A binder for this site on bacterial glutaredoxin had to deal with several kinds of chemistry at once. The surface, built from helices and loops, mixed prolines and other nonpolar residues with charges of both signs and exposed backbone groups. Covering nonpolar atoms generally pays, but any polar group buried along with them needs a partner to replace the water it loses.

Target sequence: MSEIRQALEQAIEDNKICLFVKGTKEMPRCGFSASVIEIFKQLDVPFTCVDILADPRLRPELVSISQWPTTPQIFLNGEFIGGGDIIREMFANGELRPMVEQALAS

Starting nanobody (VHH) sequence: EVQLVESGGGLVQPGGSLTLSCAASGFTVSDYVMAWYRQAPGKKRELVAGVLEDGGTFYMDSVKGRFTISRDNAKNSVYLQMNSLRAEDTAVYYCAAWEDDESRPGYWGQGTLVTVSS

Predicted starting complex, target first:
């Protein structure tokens, strides 16, 4: 298991809400990442962003973990729950907030 | 019209090698995450390997070290070199194209059969 994979798995395990995005929470680098970050800001909950652009080895290893080839990727309580489109749909349908609250309570 | 056409499948002995090709038309392969999936009888389609838009490659653990993906922009094609083949690699192999946004439709080829048998 590579050092990069161990770091990714650590971030997923250590953070109840972990977003893998392009850029940072303060300076997203693509519109898809920005929209997901904005959704979690509107939920007004603590969340962690990991910038997959910080090291080019991060994205390929993340794909091997989630089996999801695109970015962003969202993990709740250690579980991959979807990419940006799935999160936007869940937010629009009112499904995301209860799921996030459950993850934080556990 | 977008098309992905796989070729290169066949019957090979354990320990052997095959090269799969995926020829694309209707889009430029370097604009997409290009990935190979496989589906064995009675199993779900699974990710095998791929190449990111920027040229970075990724491999699932089961094939790492044995398979190599490459991209040829001049031929608008992606290749999967499969070495040290095992019986468990027997499957229909599919080429797929993904934008870096899951909301875009995925494109799939028709598949090419690889059979590893003595």
């Amino acid at each position: 298991m590579s050092e990069i994979r161990q770091a990714l798995e650590q971030a997923i395990e250590d953070n109840k809400i972990c977003l893998f995005v392009k850029g940072t929470k303060e300076m997203p680098r693509c519109g898809f990442s920005a929209s997901v970050i904005e959704i979690f800001k509107q939920l007004d909950v603590p969340f962690t962003c990991v910038d997959i652009l910080a090291d080019p080895r991060l994205r390929p290893e993340l794909v091997s973990i989630s089996q999801w080839p695109t970015t962003p990727q969202i993990f709740l309580n250690g579980e991959f729950i979807g990419g940006g489109d799935i999160i936007r749909e869940m937010f629009a349908n009112g499904e995301l907030r209860p799921m996030v609250e459950q993850a934080l309570a556990s | 019209e977008v098309q992905l056409v796989e070729s290169g499948g066949g019957l090979v002995q354990p320990g052997g090698s095959l090269t799969l090709s995926c020829a694309a038309s209707g889009f430029t392969v370097s604009d997409y995450v290009m990935a190979w999936y496989r589906q064995a009888p009675g199993k779900k389609r699974e990710l095998v390997a791929g190449v990111l838009e920027d040229g970075g490659t990724f491999y699932m653990d089961s094939v790492k070290g044995r398979f190599t993906i490459s991209r040829d922009n001049a031929k608008n094609s992606v290749y999967l070199q499969m070495n040290s083949l095992r019986a468990e690699d027997t499957a229909v192999y599919y080429c797929a194209a993904w934008e870096d946004d899951e909301s875009r439709p995925g494109y799939w080829g028709q598949g090419t059969l690889v059979t590893v048998s003595s």

Residues were numbered sequentially along each chain, not by an antibody scheme. All structures and outcomes were model predictions, and experiments might show something different.

In the starting design, the binder's CDR2 laid Leu52 and Phe58 over a helical patch formed by target Arg59, Pro60 and Val63, while binder Glu53 paired with that arginine. In CDR3, Trp98 rested on target Pro69 and Thr70, and binder Asp100 and Asp101 formed salt bridges with target Lys22 and Arg88, respectively. The framework also took part, with Leu47 and Met60 against target Gln67 and Asp61 paired with target Arg5. Each candidate carried one swap in the binder and was compared with the baseline, meaning the best design up to that point.

Asp101Met, in CDR3, ranked worse than the starting design. The aspartate had lain against target Phe32 as well as pairing with Arg88. Methionine could offer a nonpolar chain but no salt bridge. Because the candidate could not be placed reliably on the target, the cause of the decline stayed uncertain.

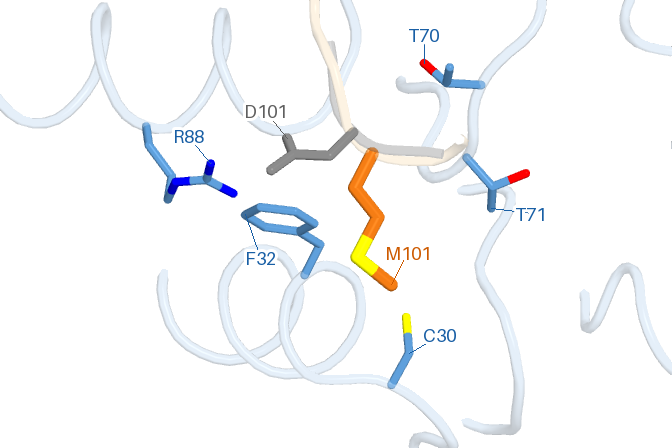
Asp101Met near target Phe32, Thr71 and Arg88, with the old side chain in gray, the new one in orange and target residues in blue. Throughout, dashed lines are the polar contacts of just the one model drawn; only those that persist from model to model count as bonds in the text.

Leu52Asp, in CDR2, was predicted to be harmless but brought no gain, so leucine stayed. Leucine had packed against target Arg59 and Pro60, whereas aspartate made a salt bridge to Arg59. Elsewhere, binder Ser103 gained a hydrogen bond to target Asp85. The new polar contacts may have roughly repaid the lost packing.

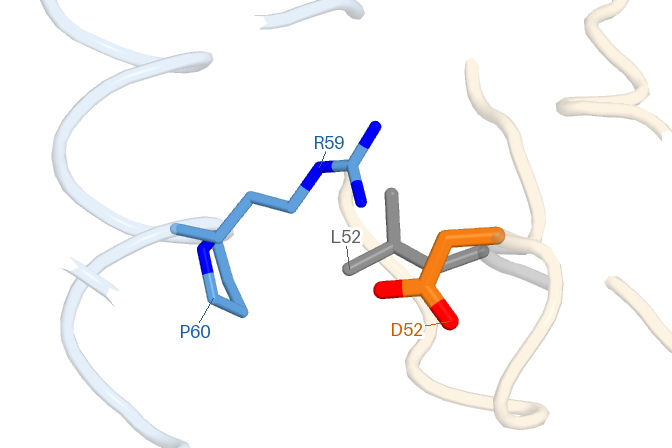
Leu52Asp beside target Arg59 and Pro60.

The CDR3 swap Glu99Phe was computed to be unfavorable. The glutamate had only grazed target Thr70, and the phenylalanine candidate gave no dependable binding pose. With so little direct contact to lose, the interface did not explain the result.

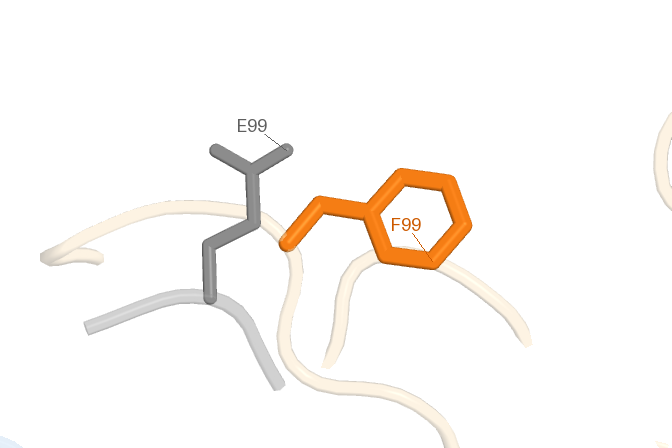
Glu99Phe, with no target residue close enough to draw.

With Val33Met in CDR1, the modelled interaction got weaker. Valine had sat just within reach of target Arg59 and Pro69. A longer side chain might have crowded that space, but this was only a guess, since the candidate's position on the target was uncertain.

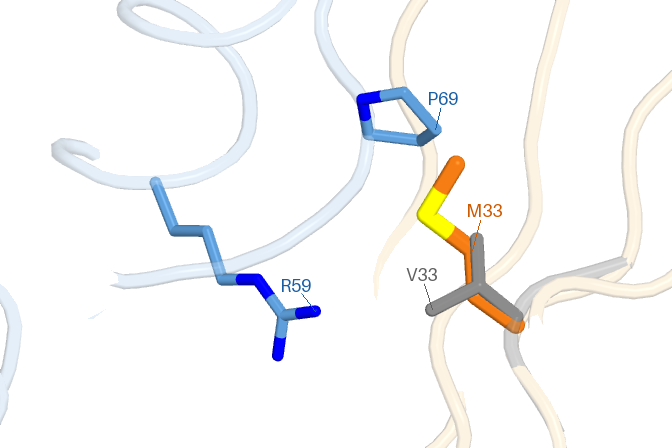
Val33Met laid onto the earlier design's pose, near target Arg59 and Pro69.

Glu102Arg, a charge reversal in CDR3, ranked better and became the baseline. Glutamate had made only glancing contact with target Trp68, Thr70 and Asp85. With arginine, the residue formed a backbone hydrogen bond to target Thr70. The arginine made no salt bridge, so the benefit may have come from removing a negative charge near target Asp85 and letting the loop settle.

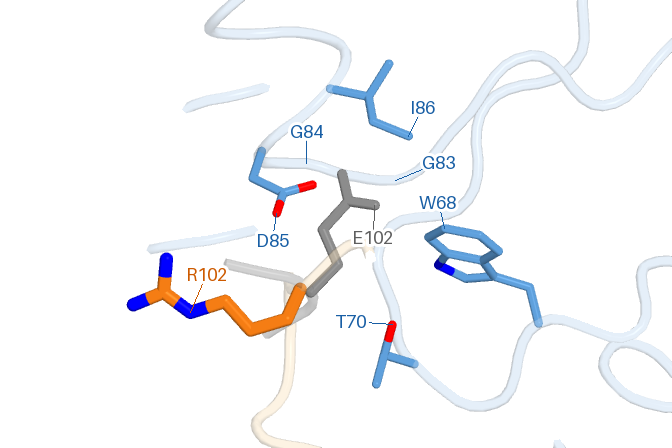
Glu102Arg among target Trp68, Thr70, Asp85 and Ile86.

On the baseline carrying Arg102, Asp101Asn left the ranking about where it was and was not kept. Asparagine, similar in shape but neutral, preserved the packing on target Phe32 and the backbone-to-backbone hydrogen bond with Thr71. It gave up the salt bridge to target Arg88 and the contacts with Gly84, and now bonded to the backbone of target Asp85 through its own backbone. This suggested that the charge at position 101 brought little net benefit.

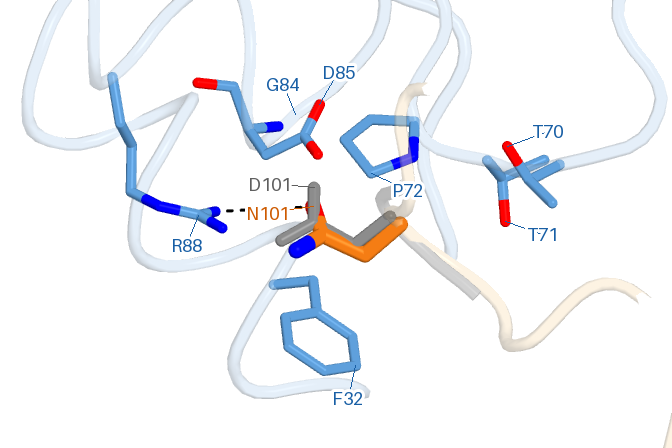
Asp101Asn with target Phe32, Thr71, Gly84, Asp85 and Arg88.

The Leu52Phe candidate was predicted to bind more tightly, and Phe52 was carried forward alongside Arg102. The ring kept leucine's contacts with target Arg59 and Pro60 and extended to Val63, plausibly covering the nonpolar patch more fully. In the framework, binder Asp61 gained a hydrogen bond to target Ser64, and binder Lys64 a salt bridge to target Glu61. Binder Asp101 lost its hydrogen bond to the backbone of target Gly84.

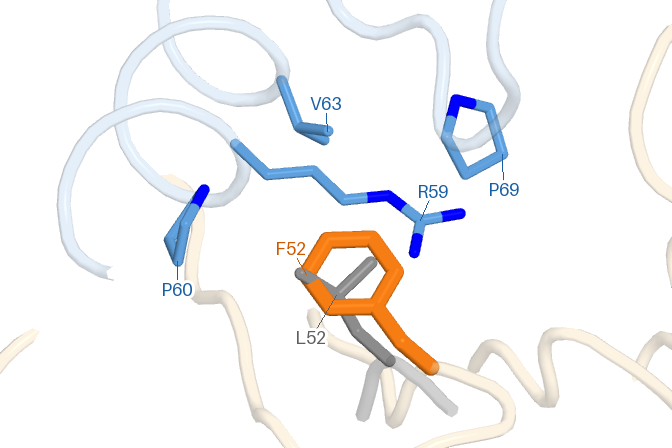
Leu52Phe facing target Arg59, Pro60, Val63 and Pro69.

Phe52Gln ranked far worse than this baseline. Glutamine lay against target Arg59 and hydrogen-bonded to it, but lost the ring's contacts with Pro60 and Val63. A hydrogen bond to a charged group that water already solvates well was apparently a poor exchange for that nonpolar coverage.

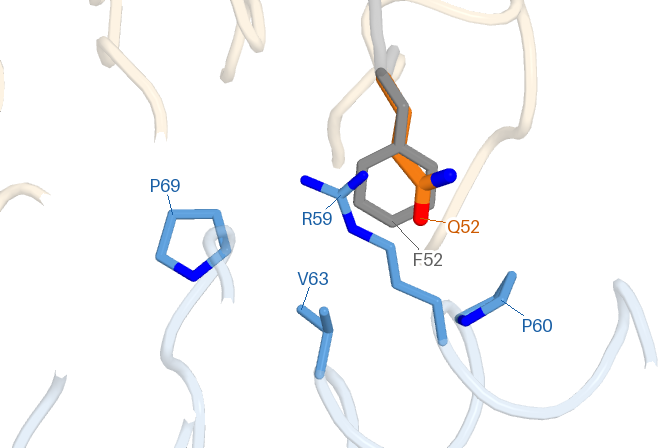
Phe52Gln next to target Arg59, Pro60 and Val63.

Phe52Met was computed to be strongly unfavorable. Methionine still touched target Arg59 and Pro60 but did not reach Val63. CDR3 contacts shifted too: binder Asp100 lost a salt bridge to target Arg59 and binder Arg102 its backbone bond to Thr70, while binder Trp98 gained contact with target Trp68 and binder Asp101 regained its bond to Gly84. Hydrophobicity alone seemed insufficient, perhaps because a flexible chain could not stand in for a broad, rigid ring.

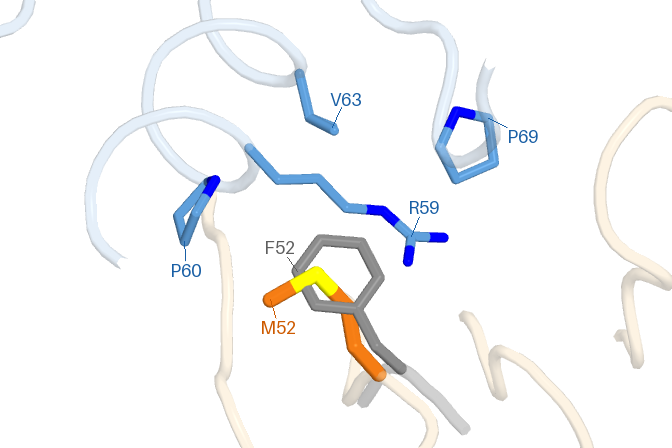
Phe52Met with target Arg59, Pro60, Val63 and Pro69.

The modelled interaction got much weaker with Phe52Asp. Aspartate packed against target Arg59 and formed a salt bridge with it, but made no contact with Pro60 or Val63. The same residue had been an even trade for leucine in the starting design. The contrast likely reflected how much more there was to lose once phenylalanine held the position.

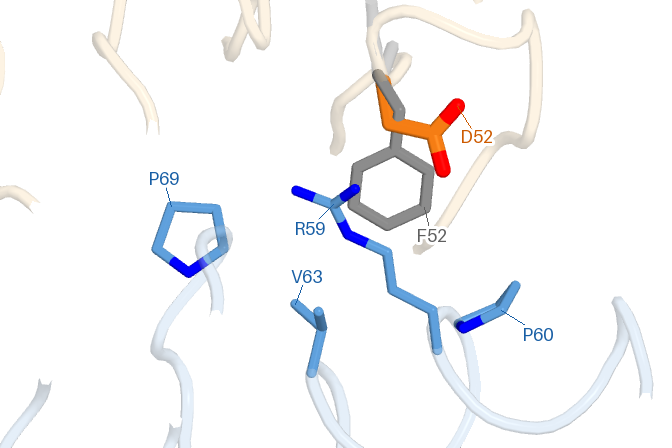
Phe52Asp near target Arg59, Pro60 and Val63.

Arg102Lys made no appreciable difference to the ranking, and arginine was retained. The backbone hydrogen bond to target Thr70 survived, and binder Asp100 gained packing against target Thr71. Either basic residue served, consistent with a position that responded more to charge than to arginine's particular shape.

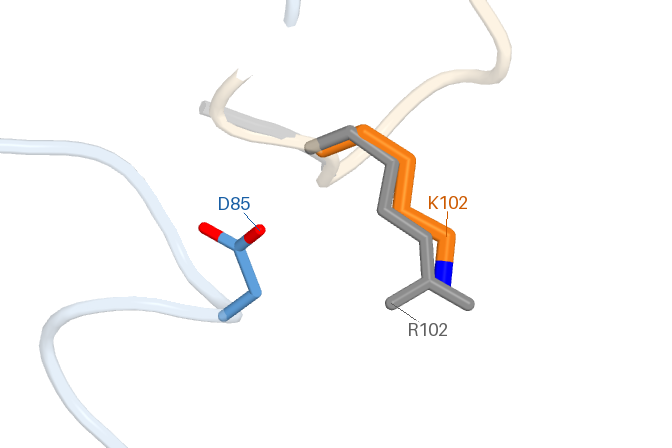
Arg102Lys beside target Asp85.

Asp101Tyr was predicted to be harmless, though not an improvement, and the baseline stood. Tyrosine leaned on target Phe32 and Asp85, where aspartate had leaned on Phe32 and Gly84, and the salt bridge to target Arg88 disappeared. Binder Asp100 also lost contact with target Phe32. The backbone-to-backbone bonds with target Thr71 and Asp85 persisted, which may be why so different a side chain was tolerated.

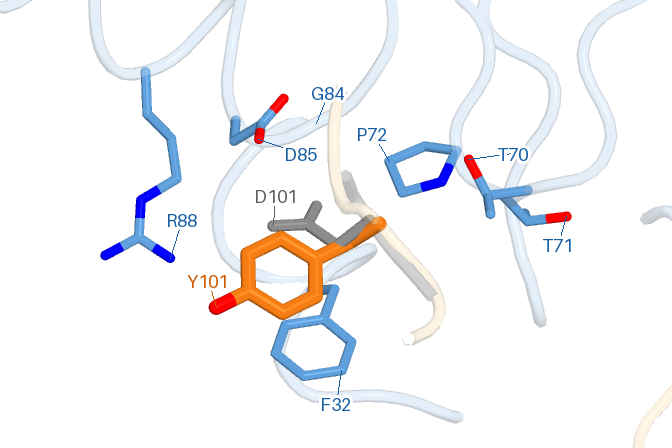
Asp101Tyr among target Phe32, Thr71, Asp85 and Arg88.

With Phe58Glu in CDR2, the nanobody was predicted to bind far more weakly. The phenylalanine had covered target Pro60, Val63 and Pro69, and no trustworthy pose emerged for its replacement. None of those target side chains could hydrogen-bond to a carboxylate, so the swap probably both removed important packing and offered a charge to a surface unable to satisfy it.

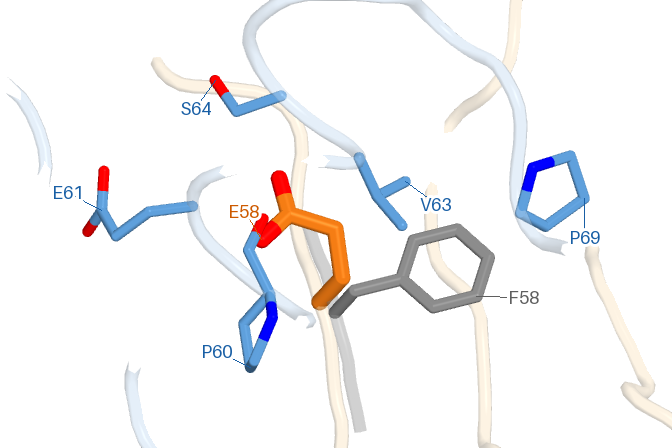
Phe58Glu facing target Pro60, Glu61, Val63 and Pro69.

Glu53Trp, also in CDR2, was predicted to be harmful. Glutamate's salt bridge to target Arg59 gave way to a ring that merely brushed Lys22 and Arg59. Binder Asp54 took up a salt bridge with that arginine, but binder Asp100 lost its own. Neither the new pairing nor added packing of binder Asp101 on target Pro72 seemed to compensate for disturbing the charged network.

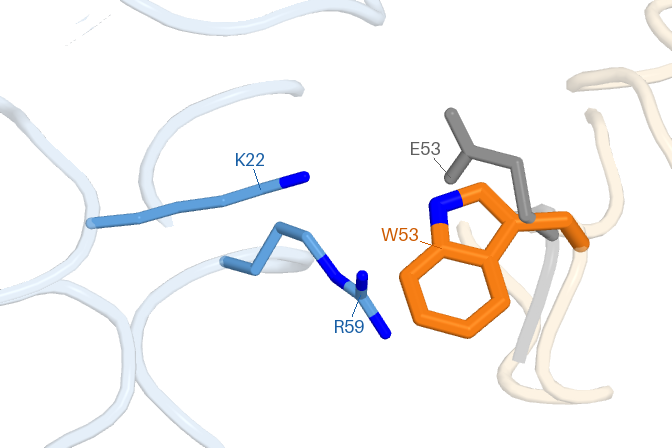
Glu53Trp near target Lys22 and Arg59.

Glu99Tyr ranked about level with the baseline and was not adopted. Glutamate had been at the fringe of target Thr70, and tyrosine found no lasting contact with the target. Nearby, binder Asp100 lost its salt bridge to target Arg59, and binder Asp101 and Arg102 lost their backbone bonds to target Thr71 and Thr70, respectively. The contacts explained neither why these losses were tolerated nor why phenylalanine had fared worse here on an earlier baseline.

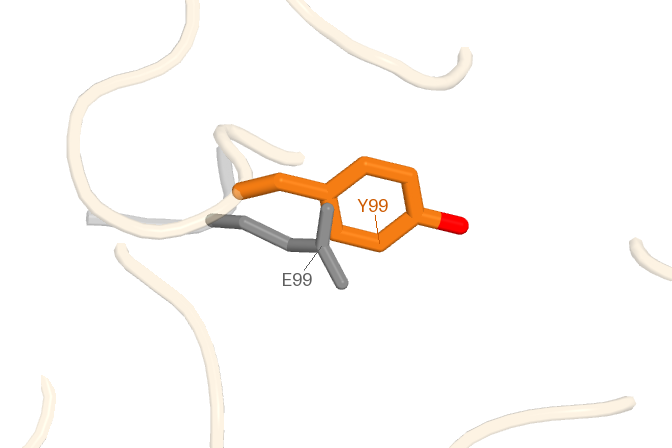
Glu99Tyr, with no target residue within drawing range.

Lengthening the acidic side chain with Asp101Glu was computed to be neutral, so aspartate stayed. Glutamate hydrogen-bonded to the backbone of target Phe32 and packed against Phe32, Thr71 and Pro72, while binder Trp98 gained contact with target Trp68. The backbone bond to target Thr71 remained, but the contacts with Gly84, Asp85 and Arg88 were lost. One set of interactions appeared to have replaced another of similar worth.

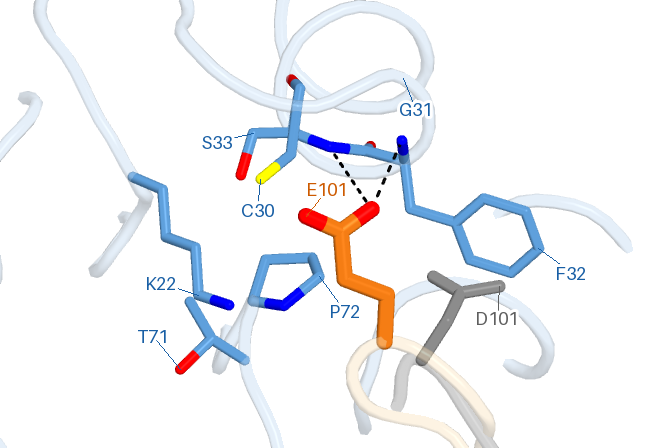
Asp101Glu with target Lys22, Phe32, Thr71 and Pro72.

Phe52Glu was predicted to be very harmful. It removed the ring that had spanned target Arg59, Pro60 and Val63, and the resulting complex was too uncertain for new contacts to be assigned. The outcome agreed with the glutamine and aspartate candidates, in which a polar partner for the arginine had not made up for the ring.

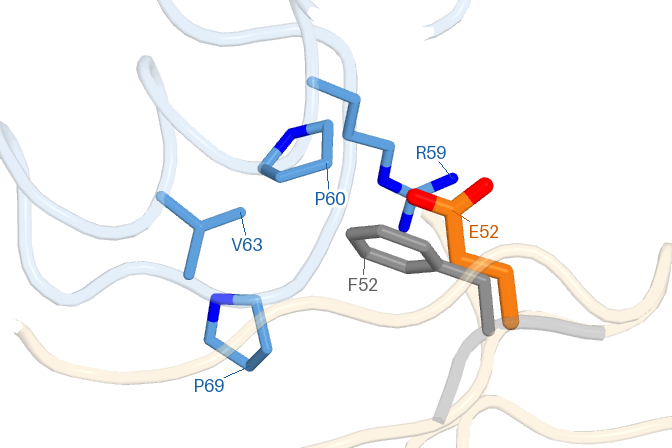
Phe52Glu beside target Arg59, Pro60 and Val63.

The Glu53Tyr candidate ranked worse. Tyrosine only skimmed target Lys22 and could not replace glutamate's salt bridge to Arg59. As with tryptophan, binder Asp54 paired with the arginine and binder Asp100 let go of it. The shared pattern suggested that this basic corner of the target suited a carboxylate better than an aromatic ring.

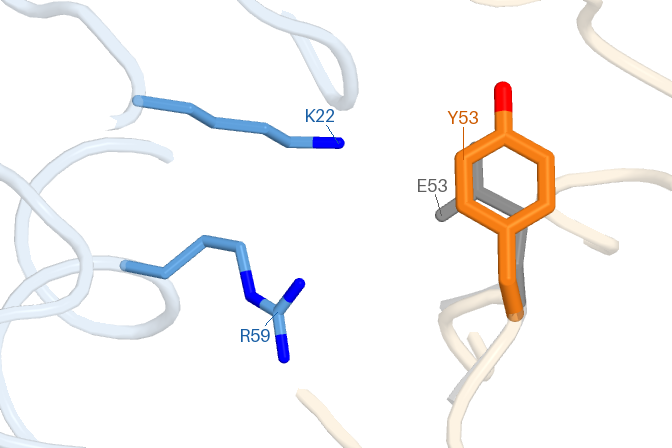
Glu53Tyr next to target Lys22 and Arg59.

Asp101Gly, which removed the side chain altogether, ranked far better and became the baseline. Glycine gave up the packing on target Phe32 and Gly84 and the salt bridge to Arg88, yet kept the backbone-to-backbone bonds with Thr71 and Asp85. Binder Arg102 took over contact with target Phe32 from binder Asp100, which gained packing on target Thr70, and binder Glu53 added a salt bridge to target Lys22. Glycine's small size and wide range of backbone angles may have let the loop fit with less strain. That reading would also account for the lack of any gain from methionine, asparagine, tyrosine or glutamate.

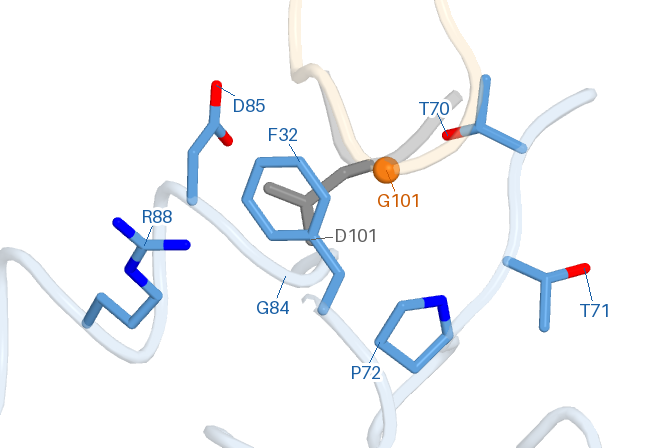
Asp101Gly among target Phe32, Thr71, Asp85 and Arg88.

The best design overall combined Leu52Phe, Asp101Gly and Glu102Arg. It ranked far better than the starting nanobody, and its interface was predicted with confidence.

Final sequence: EVQLVESGGGLVQPGGSLTLSCAASGFTVSDYVMAWYRQAPGKKRELVAGVFEDGGTFYMDSVKGRFTISRDNAKNSVYLQMNSLRAEDTAVYYCAAWEDGRSRPGYWGQGTLVTVSS

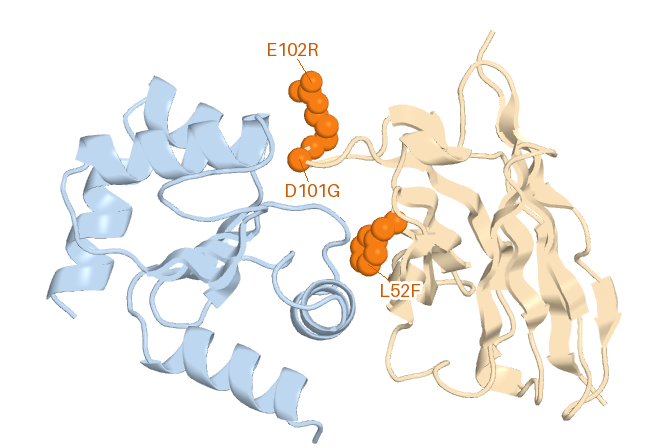
The whole final complex, with the target in pale blue, the binder in pale orange and the side chains that differ from the start as orange spheres.

Taken together, the predictions favored aromatic rings at binder positions 52 and 58, over the patch formed by target Arg59, Pro60, Val63 and Pro69. Phenylalanine led everything else tried at 52, and replacing either ring with an acid was very costly. Next to this patch they favored glutamate at binder position 53, which joined Asp100 in pairing with target Lys22 and Arg59. Binder Trp98 on target Pro69 and Thr70, and framework residues Leu47, Met60 and Asp61, also carried the modelled interface, although neither these nor Asp100 were varied.

In CDR3, the predictions favored a loop that met target Thr70, Thr71 and Asp85 through backbone hydrogen bonds, with glycine at 101 and a basic residue at 102, while binder Ser103 added bonds to target Asp85. The choices they argued against were polar or flexible replacements for Phe52, an acid at 58 or 102, aromatic rings at 53, and methionine at 33 or 101. Aromatic bulk at binder position 99, which hardly reached the target, was neutral at best.